Side-chain replacements in a nanobody directed at an Oscillospiraceae mRNA interferase

The surface covered by the nanobody comprised one face of a helix near the C-terminus of the target, an mRNA interferase from Oscillospiraceae, together with a neighbouring strand and loop. Every structure and binding outcome reported here came from prediction, and none from measurement.

Target sequence: MIKRGDVFYAHLPKGIGSEQAGTRPVIIVQNNIGNLYSGTVIVIPVTSASKKPMQTHVSLGKNYGLRRESSALAEQITTLDKRRLGECIGMVDDIKMVEIDDALKASLGIDY

Starting nanobody: QVQLQESGGGLVQAGGSLRLSCAASGRTSSIRAIGWFRQAPGKEREFVAAVLYKNNRTYNADSVKGRFTISRDNAKNTVSLQMNSLKPEDTAVYYCAATVEEREEKTFTLYWGQGTQVTVSS

Backbone model:
């Protein structure tokens, strides 16, 4: 069962420039009706690379199944076929999801 | 360590109001967010509202939008939940929780209060 806030390893397609690519953790940000019925999921990538503080970056620490201090990059939201998902390694708690929601709204220009 | 103490619960008639408070003590400078959750008998604990310390933005669950307002006190050690237009389905144990950054361990820890009962009679 895929749920909003789950952390999965996923195989992202090859990117250009600063696009996150390769096998890496992602966080499911799609609503749970979509997670149940769609062949695709909406995700944001996770990186352990050092990132400057930005409203669209969310610190995850070494939590939620992550072994290295990590950040979620809400500005790199993308859609993946479910077949790209590997192992579920953890789940983000509801308060951290509020932080992620704040970052997503900032990324998408949503002001409410 | 962070300790949280809820107060303000009680019995109220439908349509009434209550104000819950969450007092934080201990290493409060490391708090990054405080949220309110509730759990009704036989149901899973659900998110109600949160305030983010970095930008003071607030978020409410859809079920309480327009009725509940979370606010952060000037003292910054107290977060309140103003609950208006209460309905019987708001009956639950209400918990506050704080996300605390543990910089030495490079982790976040979620600390919980003990809960306060809110009962809304019809």
């Amino acid at each position: 069962m895929i749920k909003r806030g789950d952390v999965f390893y996923a195989h992202l397609p090859k990117g250009i420039g600063s696009e996150q690519a390769g096998t890496r953790p992602v966080i499911i940000v799609q609503n749970n009706i979509g997670n149940l019925y769609s062949g695709t999921v909406i995700v944001i990538p996770v990186t352990s690379a050092s990132k400057k503080p930005m409203q669209t970056h969310v610190s995850l620490g070494k939590n939620y199944g992550l072994r290295r201090e990590s950040s979620a990059l809400a500005e790199q939201i993308t859609t993946l076929d479910k077949r790209r998902l590997g192992e579920c390694i953890g789940m983000v708690d509801d308060i951290k999801m509020v932080e992620i929601d704040d970052a997503l709204k900032a990324s998408l220009g949503i002001d409410y | 360590q962070v300790q949280l103490q809820e107060s303000g619960g009680g019995l109220v008639q439908a349509g009434g109001s209550l104000r819950l408070s969450c007092a934080a003590s201990g290493r409060t400078s490391s708090i990054r967010a405080i949220g309110w959750f509730r759990q009704a008998p036989g149901k899973e604990r659900e998110f109600v509202a949160a305030v983010l310390y970095k930008n003071n933005r607030t978020y409410n669950a859809d079920s309480v939008k327009g009725r509940f307002t979370i606010s952060r006190d000037n003292a910054k050690n107290t977060v309140s939940l103003q609950m208006n237009s209460l309905k019987p389905e708001d009956t639950a144990v209400y918990y506050c929780a704080a996300t605390v950054e543990e910089r030495e361990e490079k982790t976040f820890t979620l600390y919980w209060g003990q809960g306060t009962q809110v009962t809304v009679s019809s």

Residues were numbered sequentially along each chain, not by an antibody scheme. Initially, binder framework residues F37 and F47 and CDR2 residues A50, L52 and Y59 lay against the target helix, while binder N55, R57 and Y59 bonded to target D102. CDR3 ran along target residues S59 to N63. All replacements were in the binder, and each trial was made from and compared with the running best, at first the starting design.

In trial 1, the variant with A50D and L52T in CDR2 and L110V in CDR3 was predicted to bind far less avidly than the running best. Binder A50 and L52 had covered target V98, and binder L110 had met target I95. The variant could not be placed reliably on the target. A charge and shorter side chains probably suited this hydrophobic patch poorly.

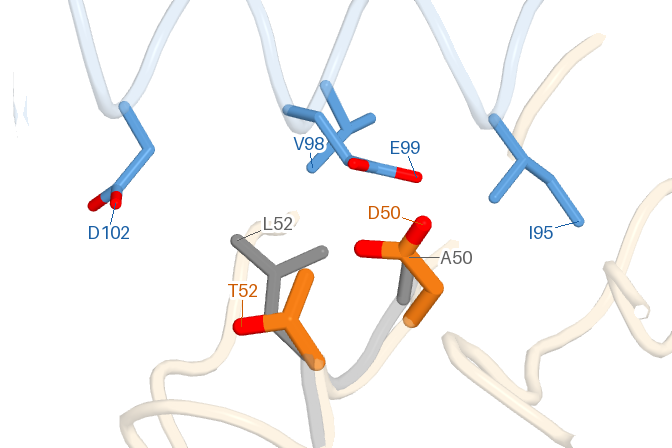
L52T and A50D, laid onto the earlier pose near target I95, V98, E99 and D102, with old side chains gray, new ones orange and target residues blue. These views use one predicted model apiece and draw its polar contacts as dashes; a bond that most other predictions lack is treated as absent in the text.

Trial 2 combined T99R, T107Q and F108L in CDR3, and the computed verdict was an improved binder. Where threonine had only grazed the helix, binder R99 formed a salt bridge with target D93 and a hydrogen bond to target Y64, despite nearby target K96. Binder Q107 gave up packing on target K62. Binder L108 lost target S59 and K96 but kept L60, G61 and a backbone hydrogen bond to N63. The new polar contacts may have outweighed the lost packing. All three replacements entered the running best.

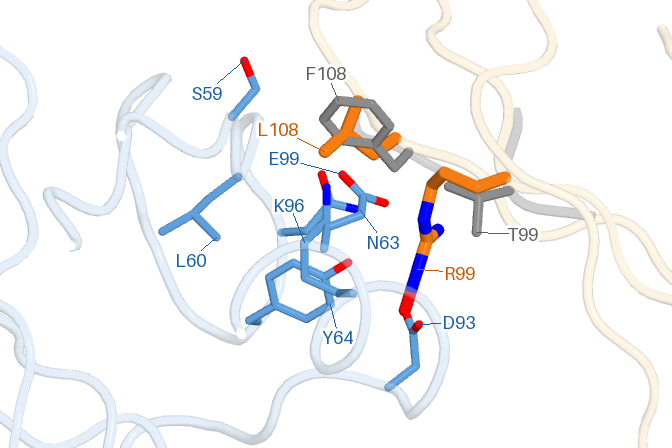
F108L and T99R with target S59, L60, N63, Y64, D93 and K96.

In trial 3, G35S, K54R and K106R were expected to weaken the complex greatly. Binder G35 in CDR1 had lain at the edge of target I95, binder K54 in CDR2 had paired with target D102, and binder K106 had rested on target E69. No dependable complex emerged. Both arginines preserved charge, so crowding by the serine was one possible, unproven cause.

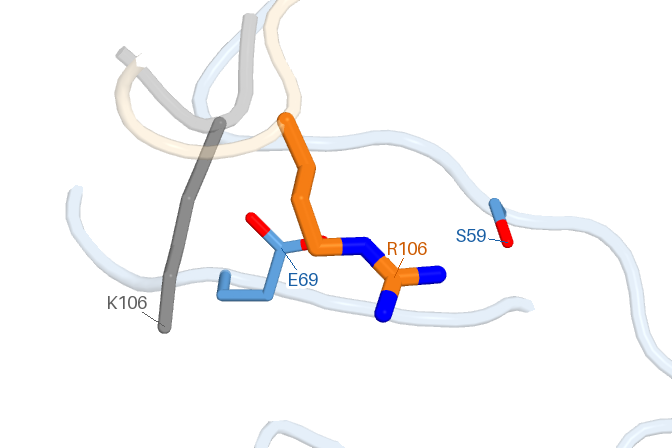
K106R with target S59 and E69.

The trial 4 mutant, carrying K54R, Q107T and L108F, was modelled as binding more avidly than the running best. Binder R54 exchanged the lysine's salt bridge with target D102 for packing and a backbone hydrogen bond at target Q55. The restored binder T107 lightly touched target G61 to N63, and the restored F108 regained target S59, plausibly because a ring covered more strand than leucine. This became the running best, differing from the start by K54R and T99R.

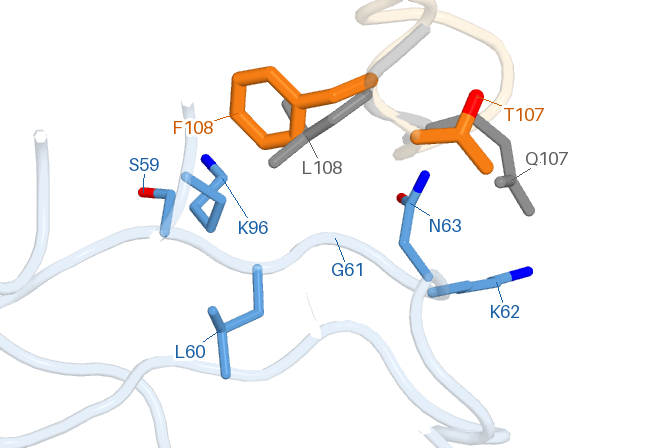
L108F and Q107T with target S59 to N63 and K96.

With I34T, R103P and K106G in trial 5, predicted binding was sharply diminished. Neither binder position 34 in CDR1 nor 103 in CDR3 held a steady target contact, before or after. Binder G106 kept the main-chain hydrogen bond with target K62 but lost the lysine's packing on K62 and E69, and binder R54 left target Q55. An indirect effect on loop shape was possible.

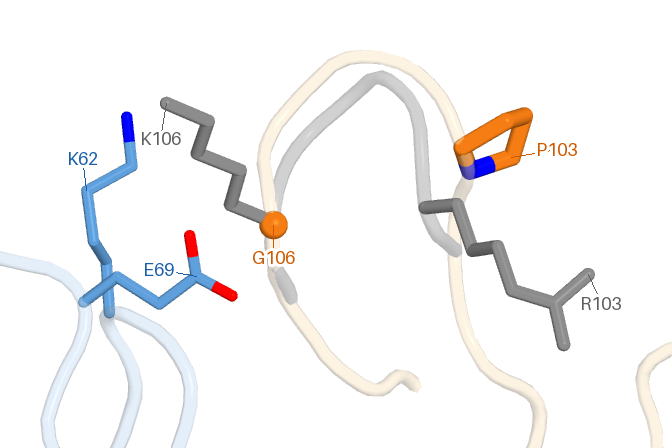
K106G and R103P with target K62 and E69.

In trial 6, the R99S, R103P and K106G variant was predicted to bind more avidly than the running best. Binder S99 surrendered the bonds to target D93 and Y64 but removed a positive charge beside target K96. Binder P103 brushed target E69, and binder G106 retained its main-chain bond with target K62. Binder E105 gained a backbone hydrogen bond to that same lysine, and binder L110 settled against target D93, suggesting a better-seated CDR3. All three replacements were carried forward. Since trial 5 shared two of them, the difference lay with I34T, R99S or both.

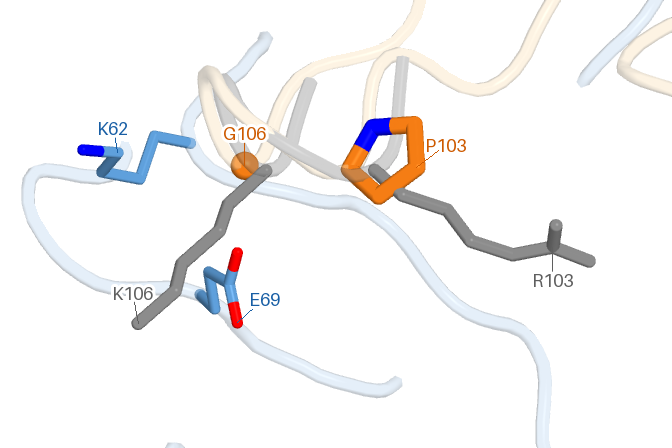
K106G and R103P beside target K62 and E69.

Trial 7 introduced L52I, G106R and T107D, and the prediction was a severely impaired binder. Binder I52 and D107 kept their predecessors' contacts. Binder R106 reached target E69 but lost the main-chain bond with target K62. Binder E105 also released target K62, binder F108 left target G61, and binder R54 lost its bond to target Q55. CDR3 appeared to have loosened from the target.

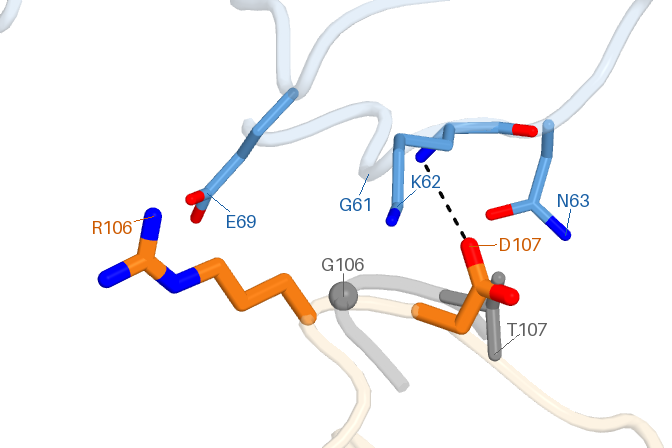
G106R and T107D with target G61, K62, N63 and E69.

In trial 8, N55S, E105K and F108Y were expected to leave the complex much weaker. Binder K105 and Y108 preserved the earlier contacts. The shorter binder S55, however, no longer hydrogen-bonded to target D102, and binder R54 lost its bonds to both target Q55 and D102. Erosion of this polar cluster may have contributed.

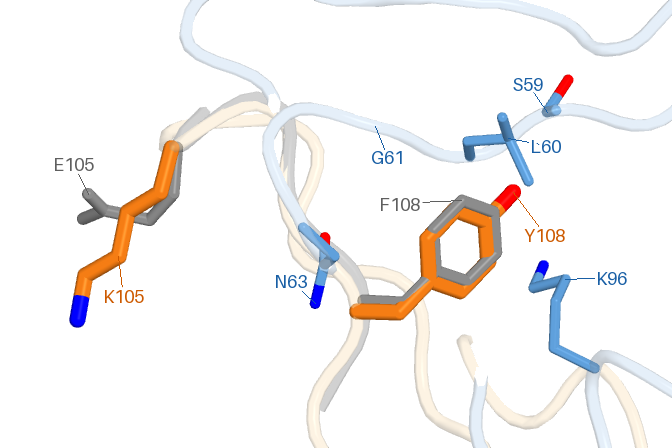
F108Y and E105K with target S59, L60, G61, N63 and K96.

The R57Y, E105W and F108L mutant of trial 9 was computed to bind far less avidly than the running best. It had no trustworthy binding geometry. Tyrosine could not reproduce the salt bridge from binder R57 to target D102, and tryptophan added bulk where binder E105 had bonded to target K62. Leucine at binder position 108 had been accommodated in trial 2, which cast more suspicion on the other two.

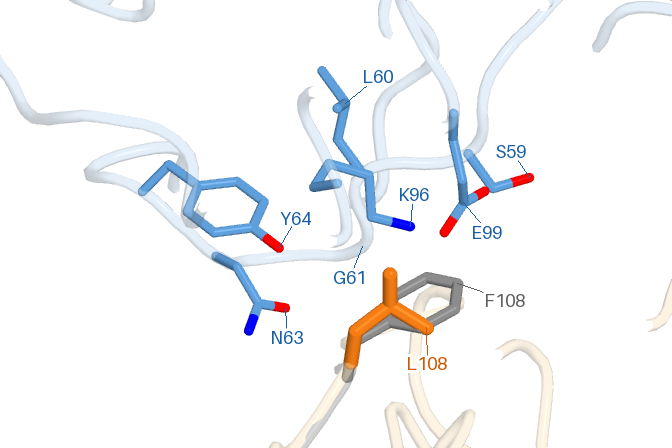
F108L, laid onto the earlier pose, with target S59, L60, G61, N63 and K96.

For R54G, Y59T and L110F in trial 10, modelled binding was greatly diminished. Binder G54 lost target Q55 and D102. Binder Y59 had spanned target V98, D102 and K105 and hydrogen-bonded to D102, whereas threonine only grazed V98. Binder F110 added target I95 to its contact with D93, but binder F47 left target D94. The overall loss of helix coverage offered a likely explanation.

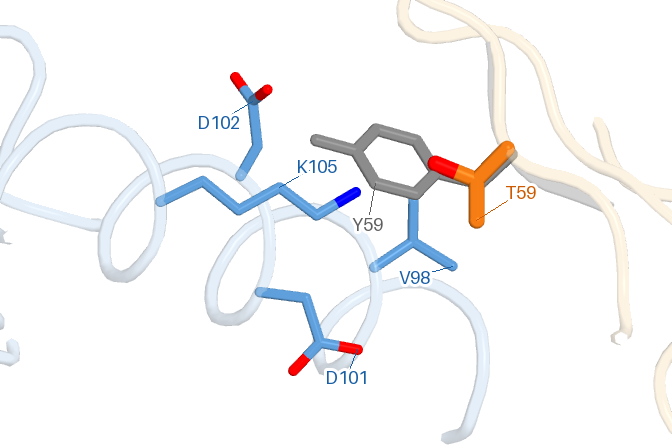
Y59T with target V98, D101, D102 and K105.

In trial 11, the S99D, F108G and L110I variant was predicted to bind much less avidly than the running best. Its position on the target was unresolved. Glycine removed the ring that had covered target S59 to G61, aspartate put a negative charge near target E99, and isoleucine reshaped the side chain against target D93. Any of these could have contributed.

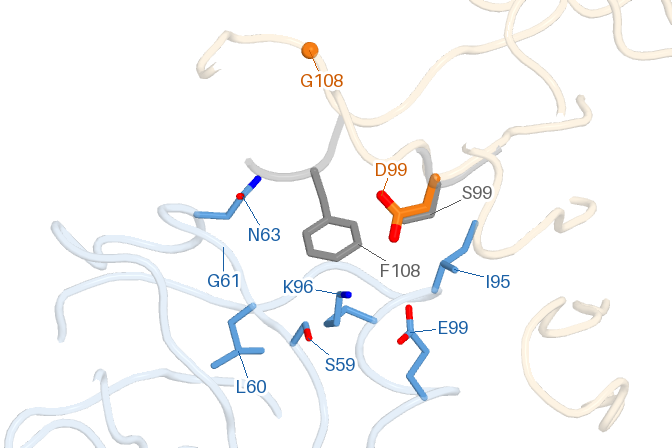
F108G and S99D, laid onto the earlier pose, with target S59, L60, G61, I95 and E99.

Trial 12 combined S99L, G106A and F108V, with a computed verdict of strongly impaired binding. Binder L99 gained packing on target I95, K96 and E99, binder A106 on target K62 and E69, and binder R32 formed a salt bridge with target E99. However, binder V108 packed only on target L60, and binder E105 lost its bond to target K62. The added contacts apparently did not compensate for a poorer hold on the strand and loop.

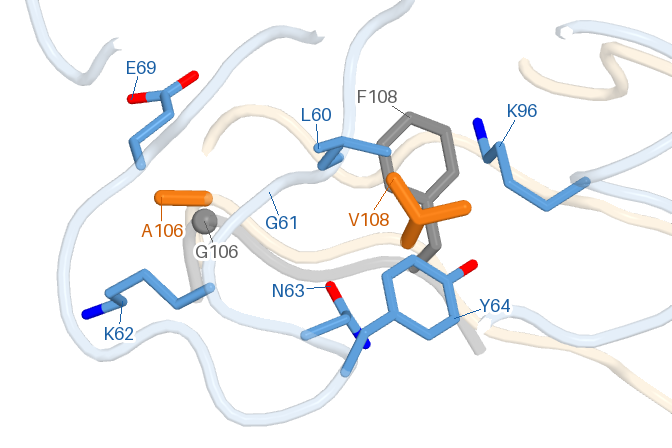
F108V and G106A with target L60, G61, K62, N63 and E69.

In trial 13, G35H, R54F and G106Q were expected to weaken the complex substantially. No reliable arrangement was found. Phenylalanine could not make the bonds of binder R54 to target Q55 and D102, while histidine and glutamine added bulk where glycines had approached target I95 and K62, possibly causing crowding.

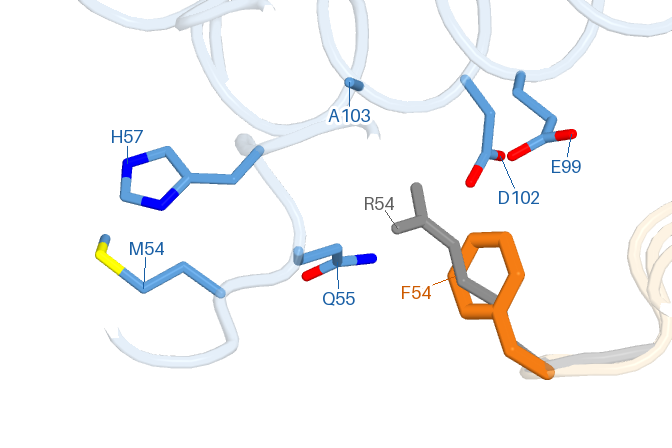
R54F, laid onto the earlier pose, with target M54, Q55, H57 and D102.

The trial 14 mutant, with G35L, T107S and F108Y, was modelled as binding far less avidly than the running best. It too lacked a credible complex. Binder T107 had touched target G61 to N63 only lightly, and tyrosine at binder position 108 had kept the strand contacts in trial 8. Leucine beside target I95 was therefore the main suspect, although it was not tested alone.

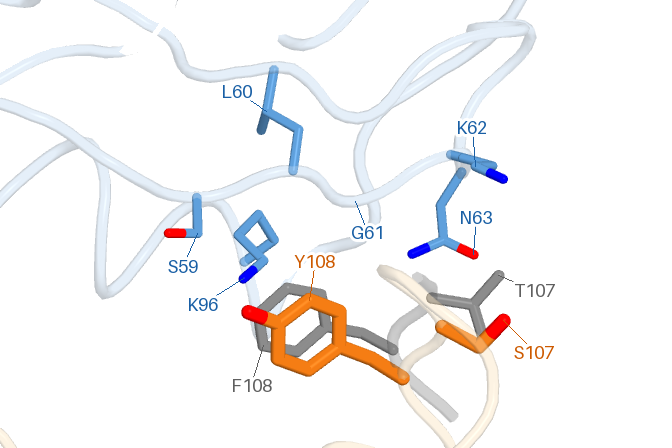
F108Y and T107S with target S59 to N63 and K96.

With R54L, R57H and Y59K in trial 15, predicted binding was roughly preserved. Binder L54 lost target Q55 and D102. Binder H57 replaced the salt bridge to target D102 with a hydrogen bond and packing, and ended the like-charge proximity to target K105. Binder K59 lost target D102 and K105 but kept V98 and paired with target D101, though it lay near target R4. Gains and losses seemed to balance, and the running best was retained.

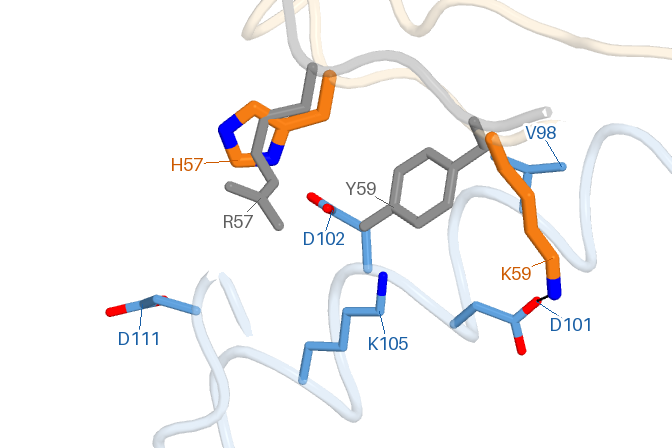
Y59K and R57H with target V98, D101, D102 and K105.

Trial 16 introduced Y59F, F108T and L110H, and the prediction was a heavily impaired binder. Binder F59 packed on target V98, D101 and D102 but lacked the hydroxyl that had bonded to D102. Binder T108 kept only the backbone bond to target N63, and binder E105 released target K62. New bonds from binder H110 to target D93 and from binder R32 to target E99 apparently fell short of offsetting these losses.

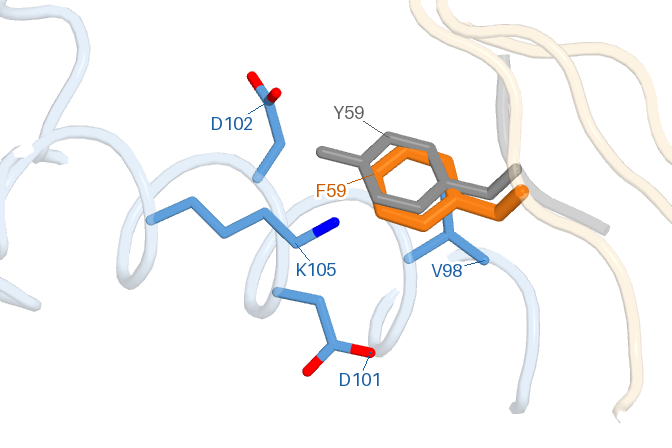
Y59F with target V98, D101, D102 and K105.

In trial 17, Y59F, T107Q and F108G were expected to weaken the complex markedly. Binder F59 again lacked the hydrogen bond to target D102. Binder Q107 and G108 made no steady contact, and binder E105 and G106 both lost their bonds to target K62. Binder T109 instead met target N63, Y64 and D93, suggesting that CDR3 had slipped without its aromatic anchor.

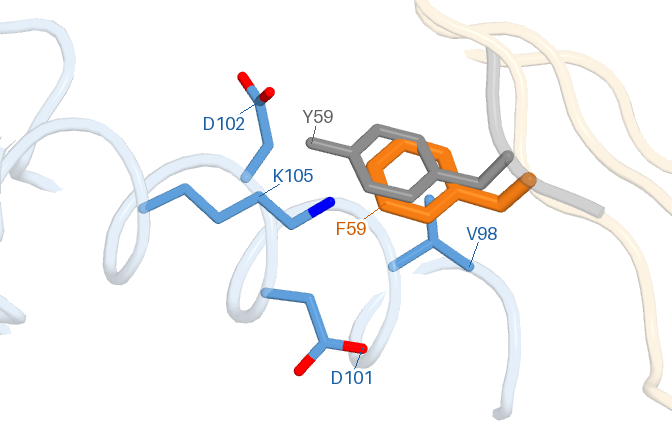
Y59F beside target V98, D101, D102 and K105.

The best design overall was that of trial 6, carrying K54R, T99S, R103P and K106G relative to the start. It was predicted to bind far better than the starting nanobody, with a confidently modelled interface.

Final nanobody: QVQLQESGGGLVQAGGSLRLSCAASGRTSSIRAIGWFRQAPGKEREFVAAVLYRNNRTYNADSVKGRFTISRDNAKNTVSLQMNSLKPEDTAVYYCAASVEEPEEGTFTLYWGQGTQVTVSS

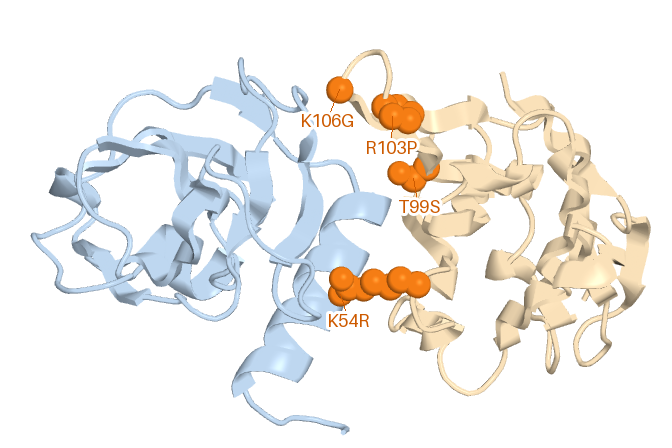
The final complex, with the target pale blue, the binder pale orange and side chains differing from the start as orange spheres.

Because replacements always came in groups, preferences at single positions remained inferences. On the helix, the predictions favored hydrophobic cover of target D94, I95 and V98 by binder F37, F47, A50 and L52. They also favored hydrogen-bond donors and positive charges around target D102, supplied by binder R54, N55, R57 and Y59, although a set with H57 and with K59 reaching target D101 performed similarly. Along the strand and loop, they favored a large hydrophobic residue at binder position 108, preferably phenylalanine, with backbone bonds from binder positions 105, 106 and 108 to target K62 and N63. Binder S99, P103 and G106 were favored as a combination, with L110 against target D93. The changes to avoid, on these predictions, were any side chain at binder G35, a charge against target V98, a small residue at binder position 108, and uncompensated loss of the bonds to target D102 or K62.